Substitutions in a nanobody against a putative quinol monooxygenase

The target is a putative quinol monooxygenase from Pseudomonas putida.

Target sequence: MHTPATSTVEVTLCTGQCARILPHLHAIAQHARSVSGCIDCTVLQSSADPDVWVISSRWRSESALLHYFEHAPESVFSQLLDSGAIGSLSFTRFVPVEPPSPLQTLPQRCHP

Starting nanobody, numbered sequentially along the chain: QVQLVESGGGLVQAGGSLRLSCAASGLPSNIAVMGWFRQAPGKEREFVAAIVLGTTKRYADSVKGRFTISRDNSKNTQYLQMNSLKPEDTAVYYCAADPTVNLGNPREYAYWGQGTQVTVSS

This is the structural model for those sequences.
Amino acid sequence: MHTPATSTVEVTLCTGQCARILPHLHAIAQHARSVSGCIDCTVLQSSADPDVWVISSRWRSESALLHYFEHAPESVFSQLLDSGAIGSLSFTRFVPVEPPSPLQTLPQRCHP
Amino acid sequence: QVQLVESGGGLVQAGGSLRLSCAASGLPSNIAVMGWFRQAPGKEREFVAAIVLGTTKRYADSVKGRFTISRDNSKNTQYLQMNSLKPEDTAVYYCAADPTVNLGNPREYAYWGQGTQVTVSS
């Protein structure tokens, strides 16, 4: 069964570091795109804060996503992490939410 | 409920080896870093080693070449292999995890174990 999965790696740079780090972000995305099971991988910059960047990757399955992170060569992220340019880095995984069917009850507690 | 449970501490002679384990349960899926800190009596808690994004290993300078961090994902357990132990390695060792990698500030970790004592004798 194919359950596509998405990950984001959000990187907040120390002020004024974007020109120095951008080639590393693109190299990370290029490496991810070369891995079997990757649908795409995109480098995004926040429109509100030029120091906030996201590497967003989509995978054919959650297992493909997990396999990538568990087996990626250490060199893929090490230059980014060792650069001194990173203020913070956070990682999030997402799975698709299927729409409810007419025969399923809605989630019982989603209200303010 | 998040739980980090350390084990494997004890008394060892200088030059010896010890392997610490951290069994994790209930961690959220967005954990970006998991690793080890230590605190000697009367000193501040200091970084020892961590795995970032499940791939990248980081070590404090004082332990590089002697300590090795690793992870067994099937057991949801992280290990710290400590070789060539010195009396200055004596401390309580804590397992810690966080959804953010604050590379300049290890004291901001969200999840902590209770610690395991390591004592290195002459």
């Amino acid at each position: 069964m194919h359950t596509p999965a998405t990950s984001t790696v959000e990187v907040t740079l120390c002020t004024g570091q974007c020109a120095r780090i951008l080639p590393h972000l693109h190299a990370i995305a290029q490496h991810a795109r070369s891995v079997s099971g990757c649908i795409d991988c995109t480098v995004l910059q926040s429109s509100a804060d030029p120091d906030v960047w996201v590497i967003s990757s989509r995978w054919r399955s959650e297992s493909a996503l997990l396999h990538y992170f568990e087996h990626a060569p250490e060199s893929v992220f090490s230059q980014l992490l060792d650069s001194g340019a990173i203020g913070s880095l956070s990682f999030t995984r997402f799975v698709p939410v299927e729409p409810p069917s007419p025969l399923q009850t809605l989630p019982q507690r989603c209200h303010p | 409920q998040v739980q980090l449970v350390e084990s494997g501490g004890g008394l060892v002679q200088a030059g010896g080896s010890l392997r610490l384990s951290c069994a994790a349960s209930g961690l959220p899926s967005n954990i970006a870093v998991m690793g080890w800190f230590r605190q000697a009596p009367g000193k501040e808690r200091e970084f020892v080693a961590a795995i970032v994004l499940g791939t990248t290993k980081r070590y404090a300078d004082s332990v590089k070449g002697r300590f090795t961090i690793s992870r067994d994902n099937s057991k949801n357990t992280q290990y710290l292999q400590m070789n060539s132990l010195k009396p200055e390695d004596t401390a309580v060792y804590y397992c810690a995890a966080d959804p953010t990698v604050n590379l300049g500030n290890p004291r901001e970790y969200a999840y902590w174990g209770q610690g395991t004592q390591v004592t290195v004798s002459s």

All structures and binding outcomes here are computed, and none comes from experiment.

The first variant combines M34->I in CDR1 with T56->I and R58->K in CDR2. Binder M34 has no steady target contact, T56 rests against target helix residues S78 and L81, and R58 forms a salt bridge with target D82. The variant is predicted to bind more weakly than the starting design, which stays the incumbent. No reliable pose emerges, and the three effects cannot be separated.

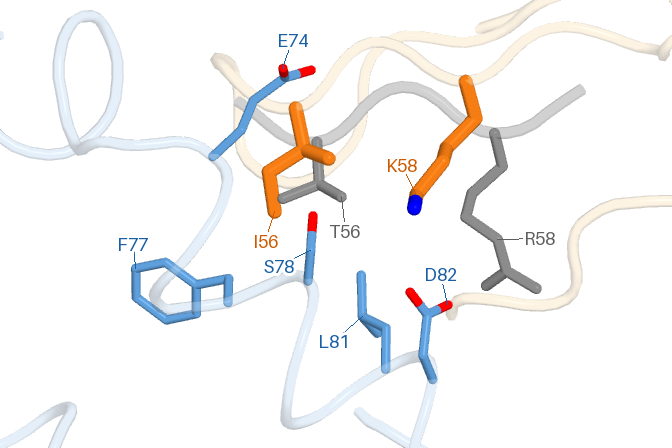
T56->I and R58->K near target S78, L81 and D82, with old side chains gray, new ones orange and target residues blue. Only one of the repeated predictions is pictured each time, with dashes for its possible hydrogen bonds; the discussion ignores those that don't recur across predictions.

N30->L replaces a polar CDR1 residue that only grazes target F91 and T92. The substitution is computed to be unfavorable. The complex is too uncertain to show what leucine touches, and the faint original contacts do not explain the loss.

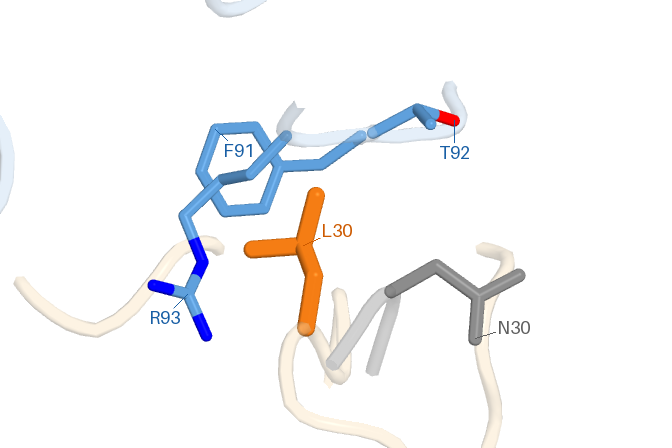
N30->L, overlaid on the earlier pose, with target F91, T92 and R93.

Next come G54->A, R58->Y and P99->T. Binder G54 brushes target F69 and E70, R58 pairs with D82, and P99 in CDR3 skims the target strand at L89 to F91. Predicted binding is weaker, with no dependable pose. Tyrosine cannot supply the positive charge for D82, which may be part of the cost.

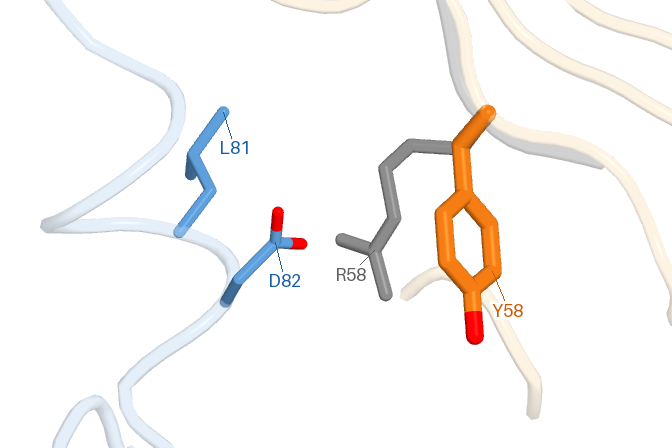
R58->Y, overlaid on the earlier pose, with target L81 and D82.

A32->L, P99->W and L103->R enlarge three binder side chains. A32 in CDR1 and P99 lie lightly against target L89 and F91, while L103 in CDR3 packs against target L81 and I86. The set is computed to be unfavorable and cannot be placed with confidence. Crowding could contribute, as could a charge next to two hydrophobic residues.

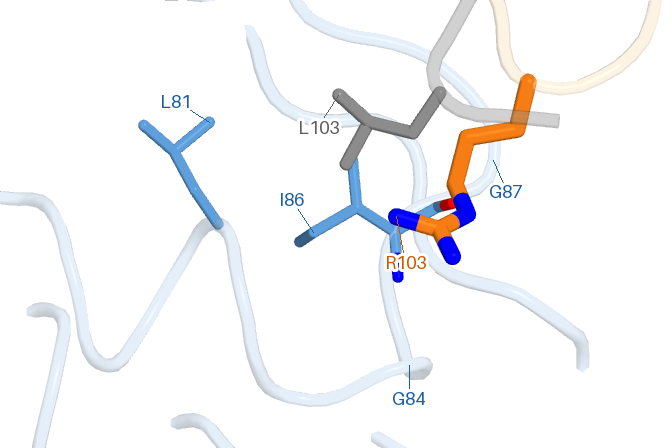
L103->R with target L81, I86 and G87.

T100->R and V101->I alter neighbors in CDR3. T100 has marginal contact with target S88 to S90, whereas V101 both packs against target L89 and hydrogen-bonds to it, backbone to backbone. This variant is predicted to bind more weakly. Its pose is unresolved, but extra bulk might disturb the close approach that backbone pairing needs.

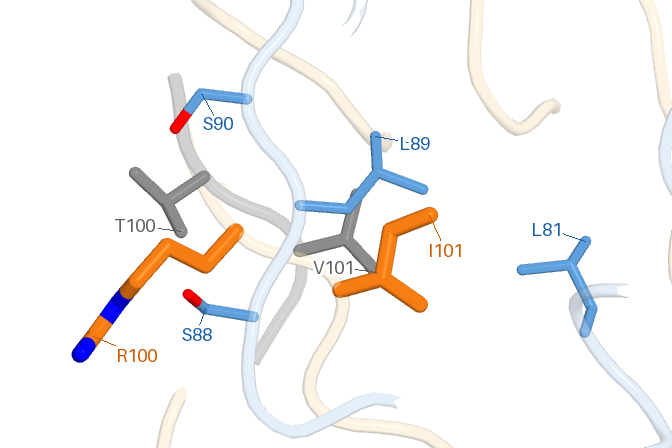
T100->R and V101->I with target S88, L89 and S90.

T56->K changes only the binder threonine lying against target S78 and L81. Weaker binding is predicted, without a trustworthy pose. A long, charged side chain may fit poorly beside the leucine.

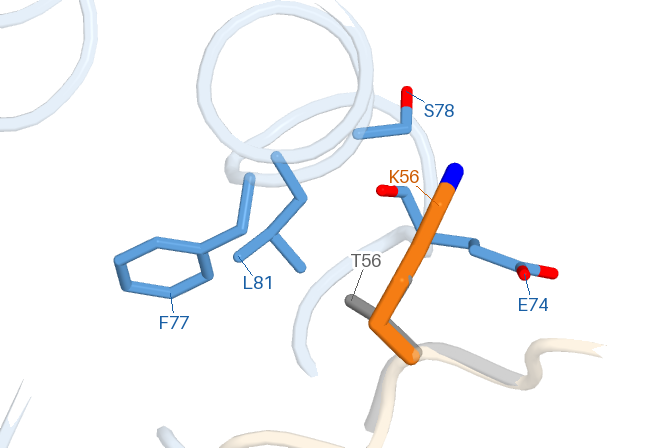
T56->K, overlaid on the earlier pose, with target E74, F77, S78 and L81.

T56->D puts the opposite charge against the same two target residues. It too is computed to be unfavorable, and the pose is uncertain. Since both charges lose, the site probably suits threonine's compact, neutral side chain, whose methyl group can pack against the helix.

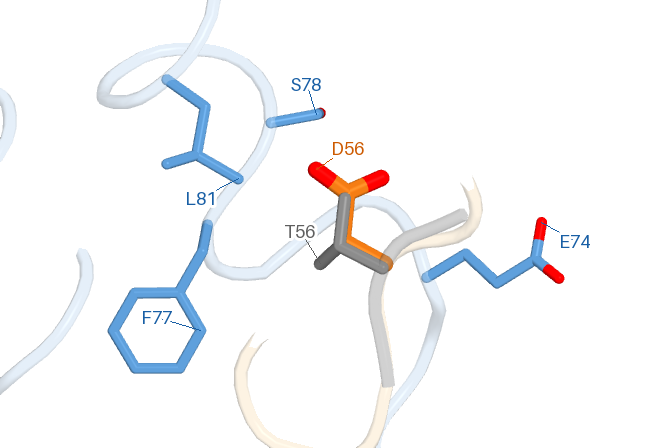
T56->D with target E74, F77, S78 and L81.

A32->K, T56->P and P99->G follow together. Binder A32 and P99 make only glancing contact with the target strand, and T56 sits on S78 and L81. The variant is predicted to bind more weakly and has no settled placement. Adding a proline to one loop and removing one from another could reshape both, though neither effect is isolated.

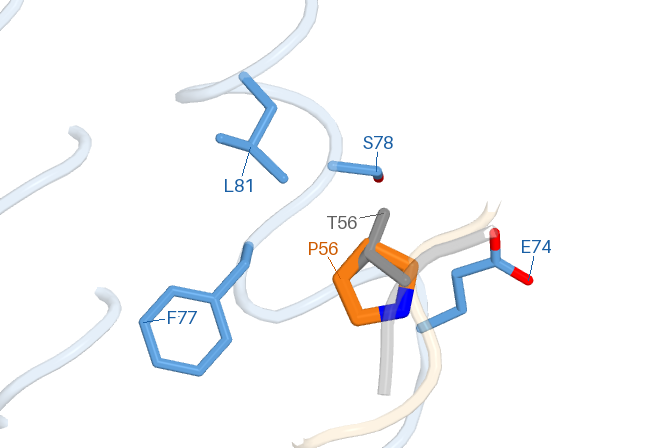
T56->P, overlaid on the earlier pose, with target E74, F77, S78 and L81.

T56->Y and R58->Y place aromatic rings at the binder positions that meet target S78, L81 and D82. The pair is computed to be unfavorable. No credible pose results; the ring at 56 may be too large, and the one at 58 cannot form a salt bridge.

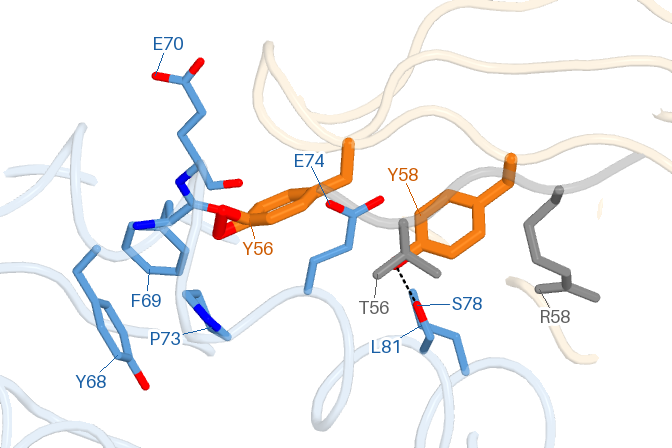
T56->Y and R58->Y with target F69, E74, S78 and L81.

L53->P changes the CDR2 leucine that nestles among target F77, L89 and F91. Predicted binding weakens, and the binder's position becomes uncertain. Proline is shorter and constrains the backbone, so it probably cannot fill this hydrophobic patch as leucine does.

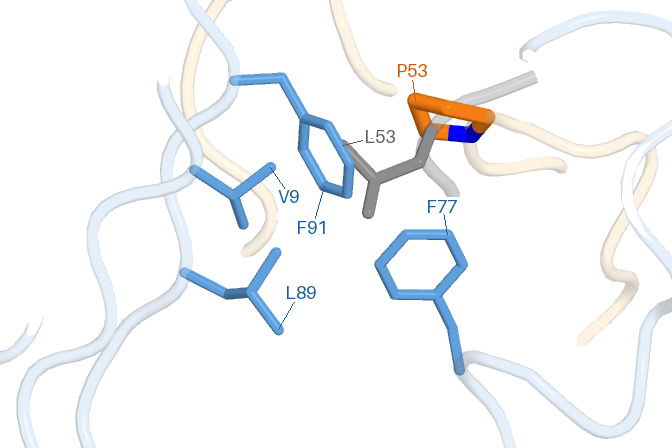
L53->P with target V9, F77, L89 and F91.

N30->L returns alongside T100->M. Both original binder residues just skirt the target strand, N30 at F91 and T92, and T100 at S88 to S90. The combination is computed to be unfavorable, with no reliable pose. N30->L already loses alone, so this says little about methionine.

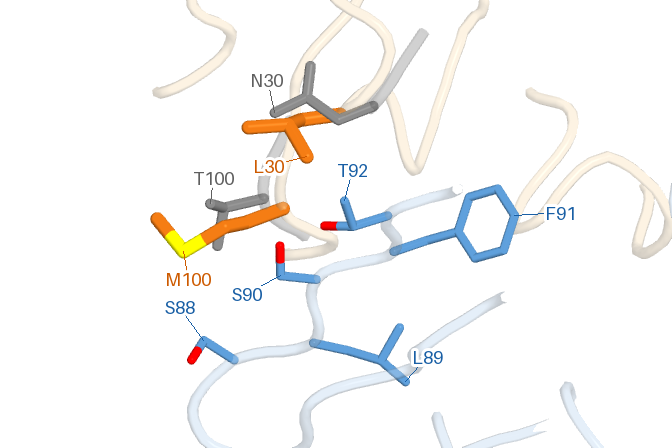
N30->L and T100->M with target S88 to T92.

T55->S removes a methyl group from the CDR2 residue that packs against target F69. The variant is predicted to bind much more tightly and becomes the incumbent. Binder S55 hydrogen-bonds to the backbone of target F69 and A72 and packs against E70. Losing the methyl probably lets the hydroxyl approach the backbone at the end of this helix.

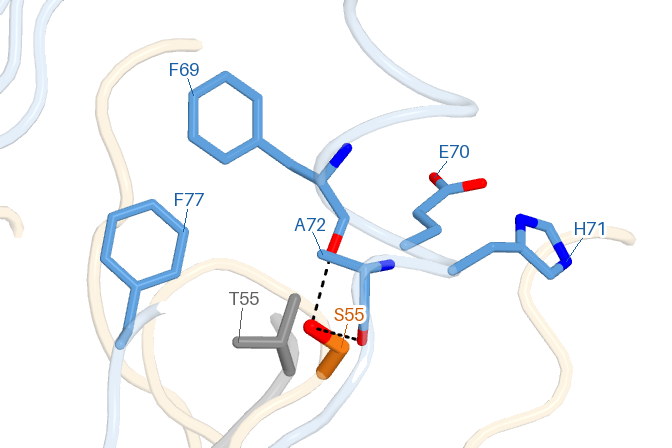
T55->S with target F69, E70 and A72.

L53->R, made with S55 in place, introduces a charge where the binder leucine meets target F77, L89 and F91. It is computed to be strongly unfavorable, and no convincing pose remains. Burying a charge among these nonpolar side chains is likely costly. Together with the proline result, this suggests that the site needs hydrophobic filling.

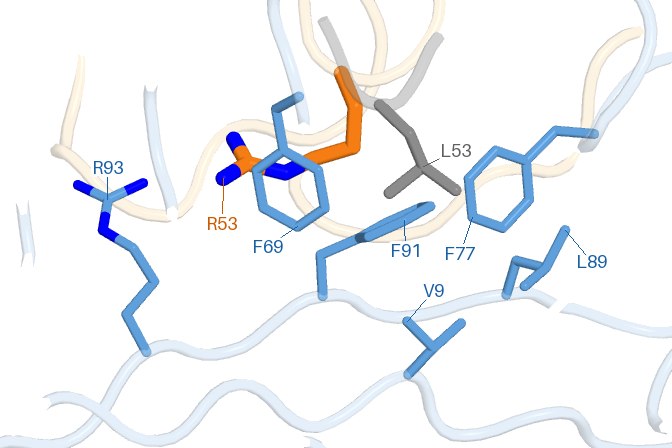
L53->R with target V9, F77, L89 and F91.

The next variant pairs G54->F with T100->I. Binder G54 hardly reaches target F69 and E70, and T100 in the incumbent packs against target S90. Tighter binding is predicted, and both substitutions carry forward. F54 packs against target F69, E70 and F91, while I100 only brushes the strand. Binder T56 gains packing on target S78, but S55 loses its E70 packing and A72 bond, and framework N73 loses a hydrogen bond to target E70. The new aromatic packing is the likelier source of the gain, although it is not tested alone.

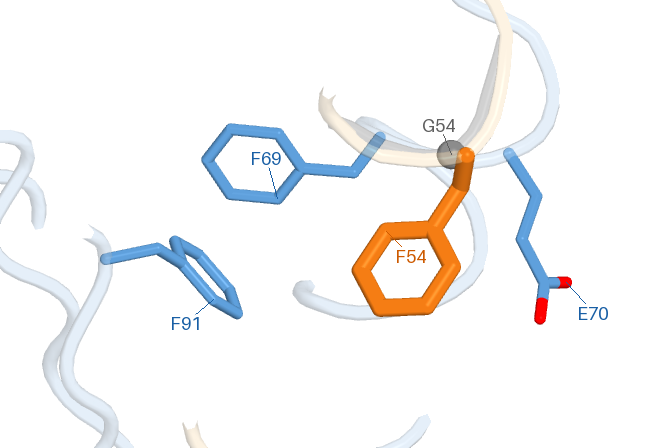
G54->F with target F69, E70 and F91.

F54->Y, I100->V and L103->Y come together. Binder F54 lies against target F69, E70 and F91, and I100 grazes S88 to S90. L103 packs against target L81 and I86 and shares a backbone hydrogen bond with G87. The set is computed to be favorable and becomes the incumbent. Y54 and V100 keep their predecessors' contacts. Y103 retains the G87 bond, packs against I86 and G87, and adds a hydrogen bond to the L81 backbone. Elsewhere, binder L53 reaches target V9, and R58 gains packing and a hydrogen bond at target S78. Tyrosine's ability to both pack and donate a bond may help at 103, but the credit belongs to the set.

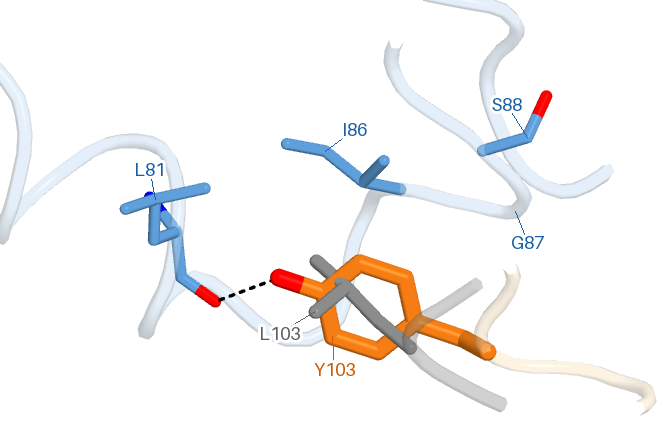
L103->Y with target L81, I86, G87 and S88.

Y54->N exchanges the binder ring on target F69, E70 and F91 for a small amide. The variant is predicted to bind far more weakly. N54 only skims target L66, F69 and E70. Binder T56 loses its packing on target S78, and K57 and R58 lose hydrogen bonds to E74 and S78, respectively. The ring therefore seems to steady the neighboring CDR2 contacts as well as supplying its own.

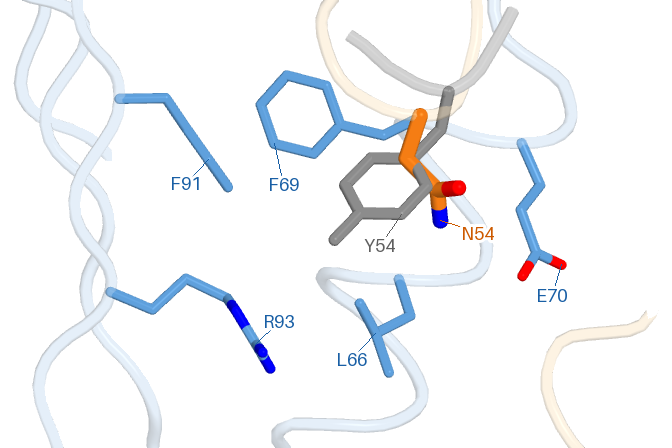
Y54->N with target L66, F69, E70 and F91.

N30->F, P99->L and Y103->F form another variant. Binder N30 and P99 touch the target strand lightly, while Y103 bonds to the backbone of target L81 and G87 and packs against I86 and G87. The result is computed to be strongly unfavorable. F30 now packs against target L65, L66, F91 and R93, L99 remains peripheral, and V100 gains packing on S90. F103 keeps the G87 bond and adds S88 packing but, lacking a hydroxyl, loses the L81 bond. Also gone are binder S29's bond to target R93, L53's packing on V9 and R58's bond to S78. The added packing apparently cannot offset these losses, though no single substitution can be blamed.

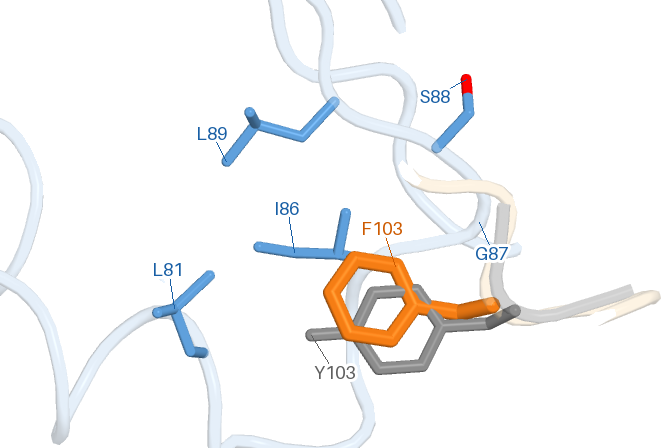
Y103->F with target L81, I86, G87 and S88.

S29->I, S55->N and R58->K alter three hydrogen-bonding binder residues. The backbone of S29 in CDR1 bonds to target R93, and S55 bonds to the F69 backbone. R58 forms salt bridges with target E74 and D82, bonds to the S78 backbone and packs against S78 and L81. Predicted binding is much weaker, with no secure pose. Lysine keeps the charge but may not span arginine's several partners, and asparagine may crowd position 55.

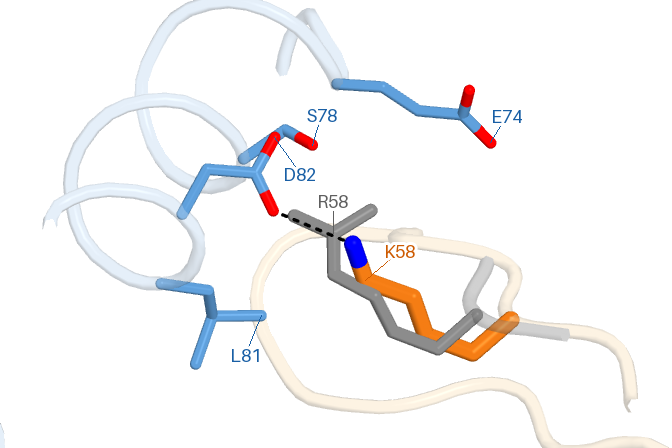
R58->K with target E74, S78, L81 and D82.

S55->G and N102->L change the binder serine bonded to target F69 and a CDR3 residue that grazes target G87 and S88. This variant is predicted to bind much more weakly. G55 makes no hydrogen bond and only brushes target F69, E70 and E74. Binder L102 packs against target S88 and Y103 against L81, but T56 and R58 lose their contacts with S78. The missing hydroxyl is a plausible cause, although the leucine may contribute.

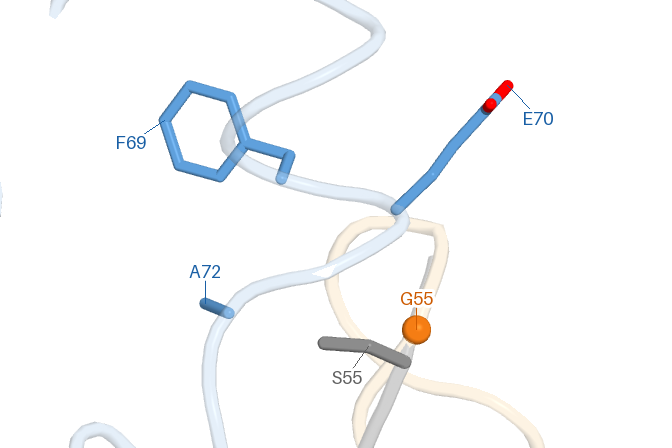
S55->G with target F69, E70 and A72.

The best design overall carries G54->Y, T55->S, T100->V and L103->Y. It has a confidently modelled interface and is predicted to bind much more tightly than the starting nanobody.

Final sequence: QVQLVESGGGLVQAGGSLRLSCAASGLPSNIAVMGWFRQAPGKEREFVAAIVLYSTKRYADSVKGRFTISRDNSKNTQYLQMNSLKPEDTAVYYCAADPVVNYGNPREYAYWGQGTQVTVSS

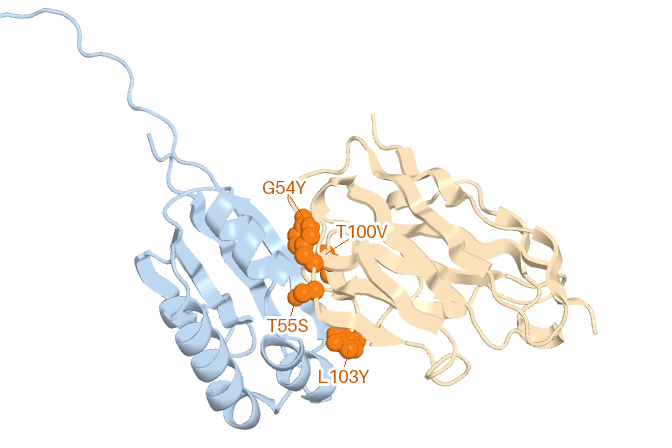
The final complex, with the target pale blue, the binder pale orange and side chains that differ from the start as orange spheres.

Against this target, the predictions favor an interface centered on CDR2. Binder position 53 suits a leucine among target V9, F77, L89 and F91, and 54 an aromatic ring against F69, E70 and F91. Position 55 does best with a serine that can bond to the F69 backbone. Along the target helix, the favored design keeps V52 on L81, a compact, neutral T56 on S78 and L81, the K57 backbone bond to E74, and R58 reaching both E74 and D82. In CDR3, V101 and Y103 pair with the backbone of target L89 and G87, and Y103 also bonds to L81. The support for R58, V101 and Y103 comes from contacts and combined substitutions, so it is less direct.

The predictions disfavor proline or arginine at binder position 53, a small amide at 54, either charge at 56, and leucine at 30. Variants that gain peripheral hydrophobic packing while giving up hydrogen bonds to the target backbone are also computed to be unfavorable.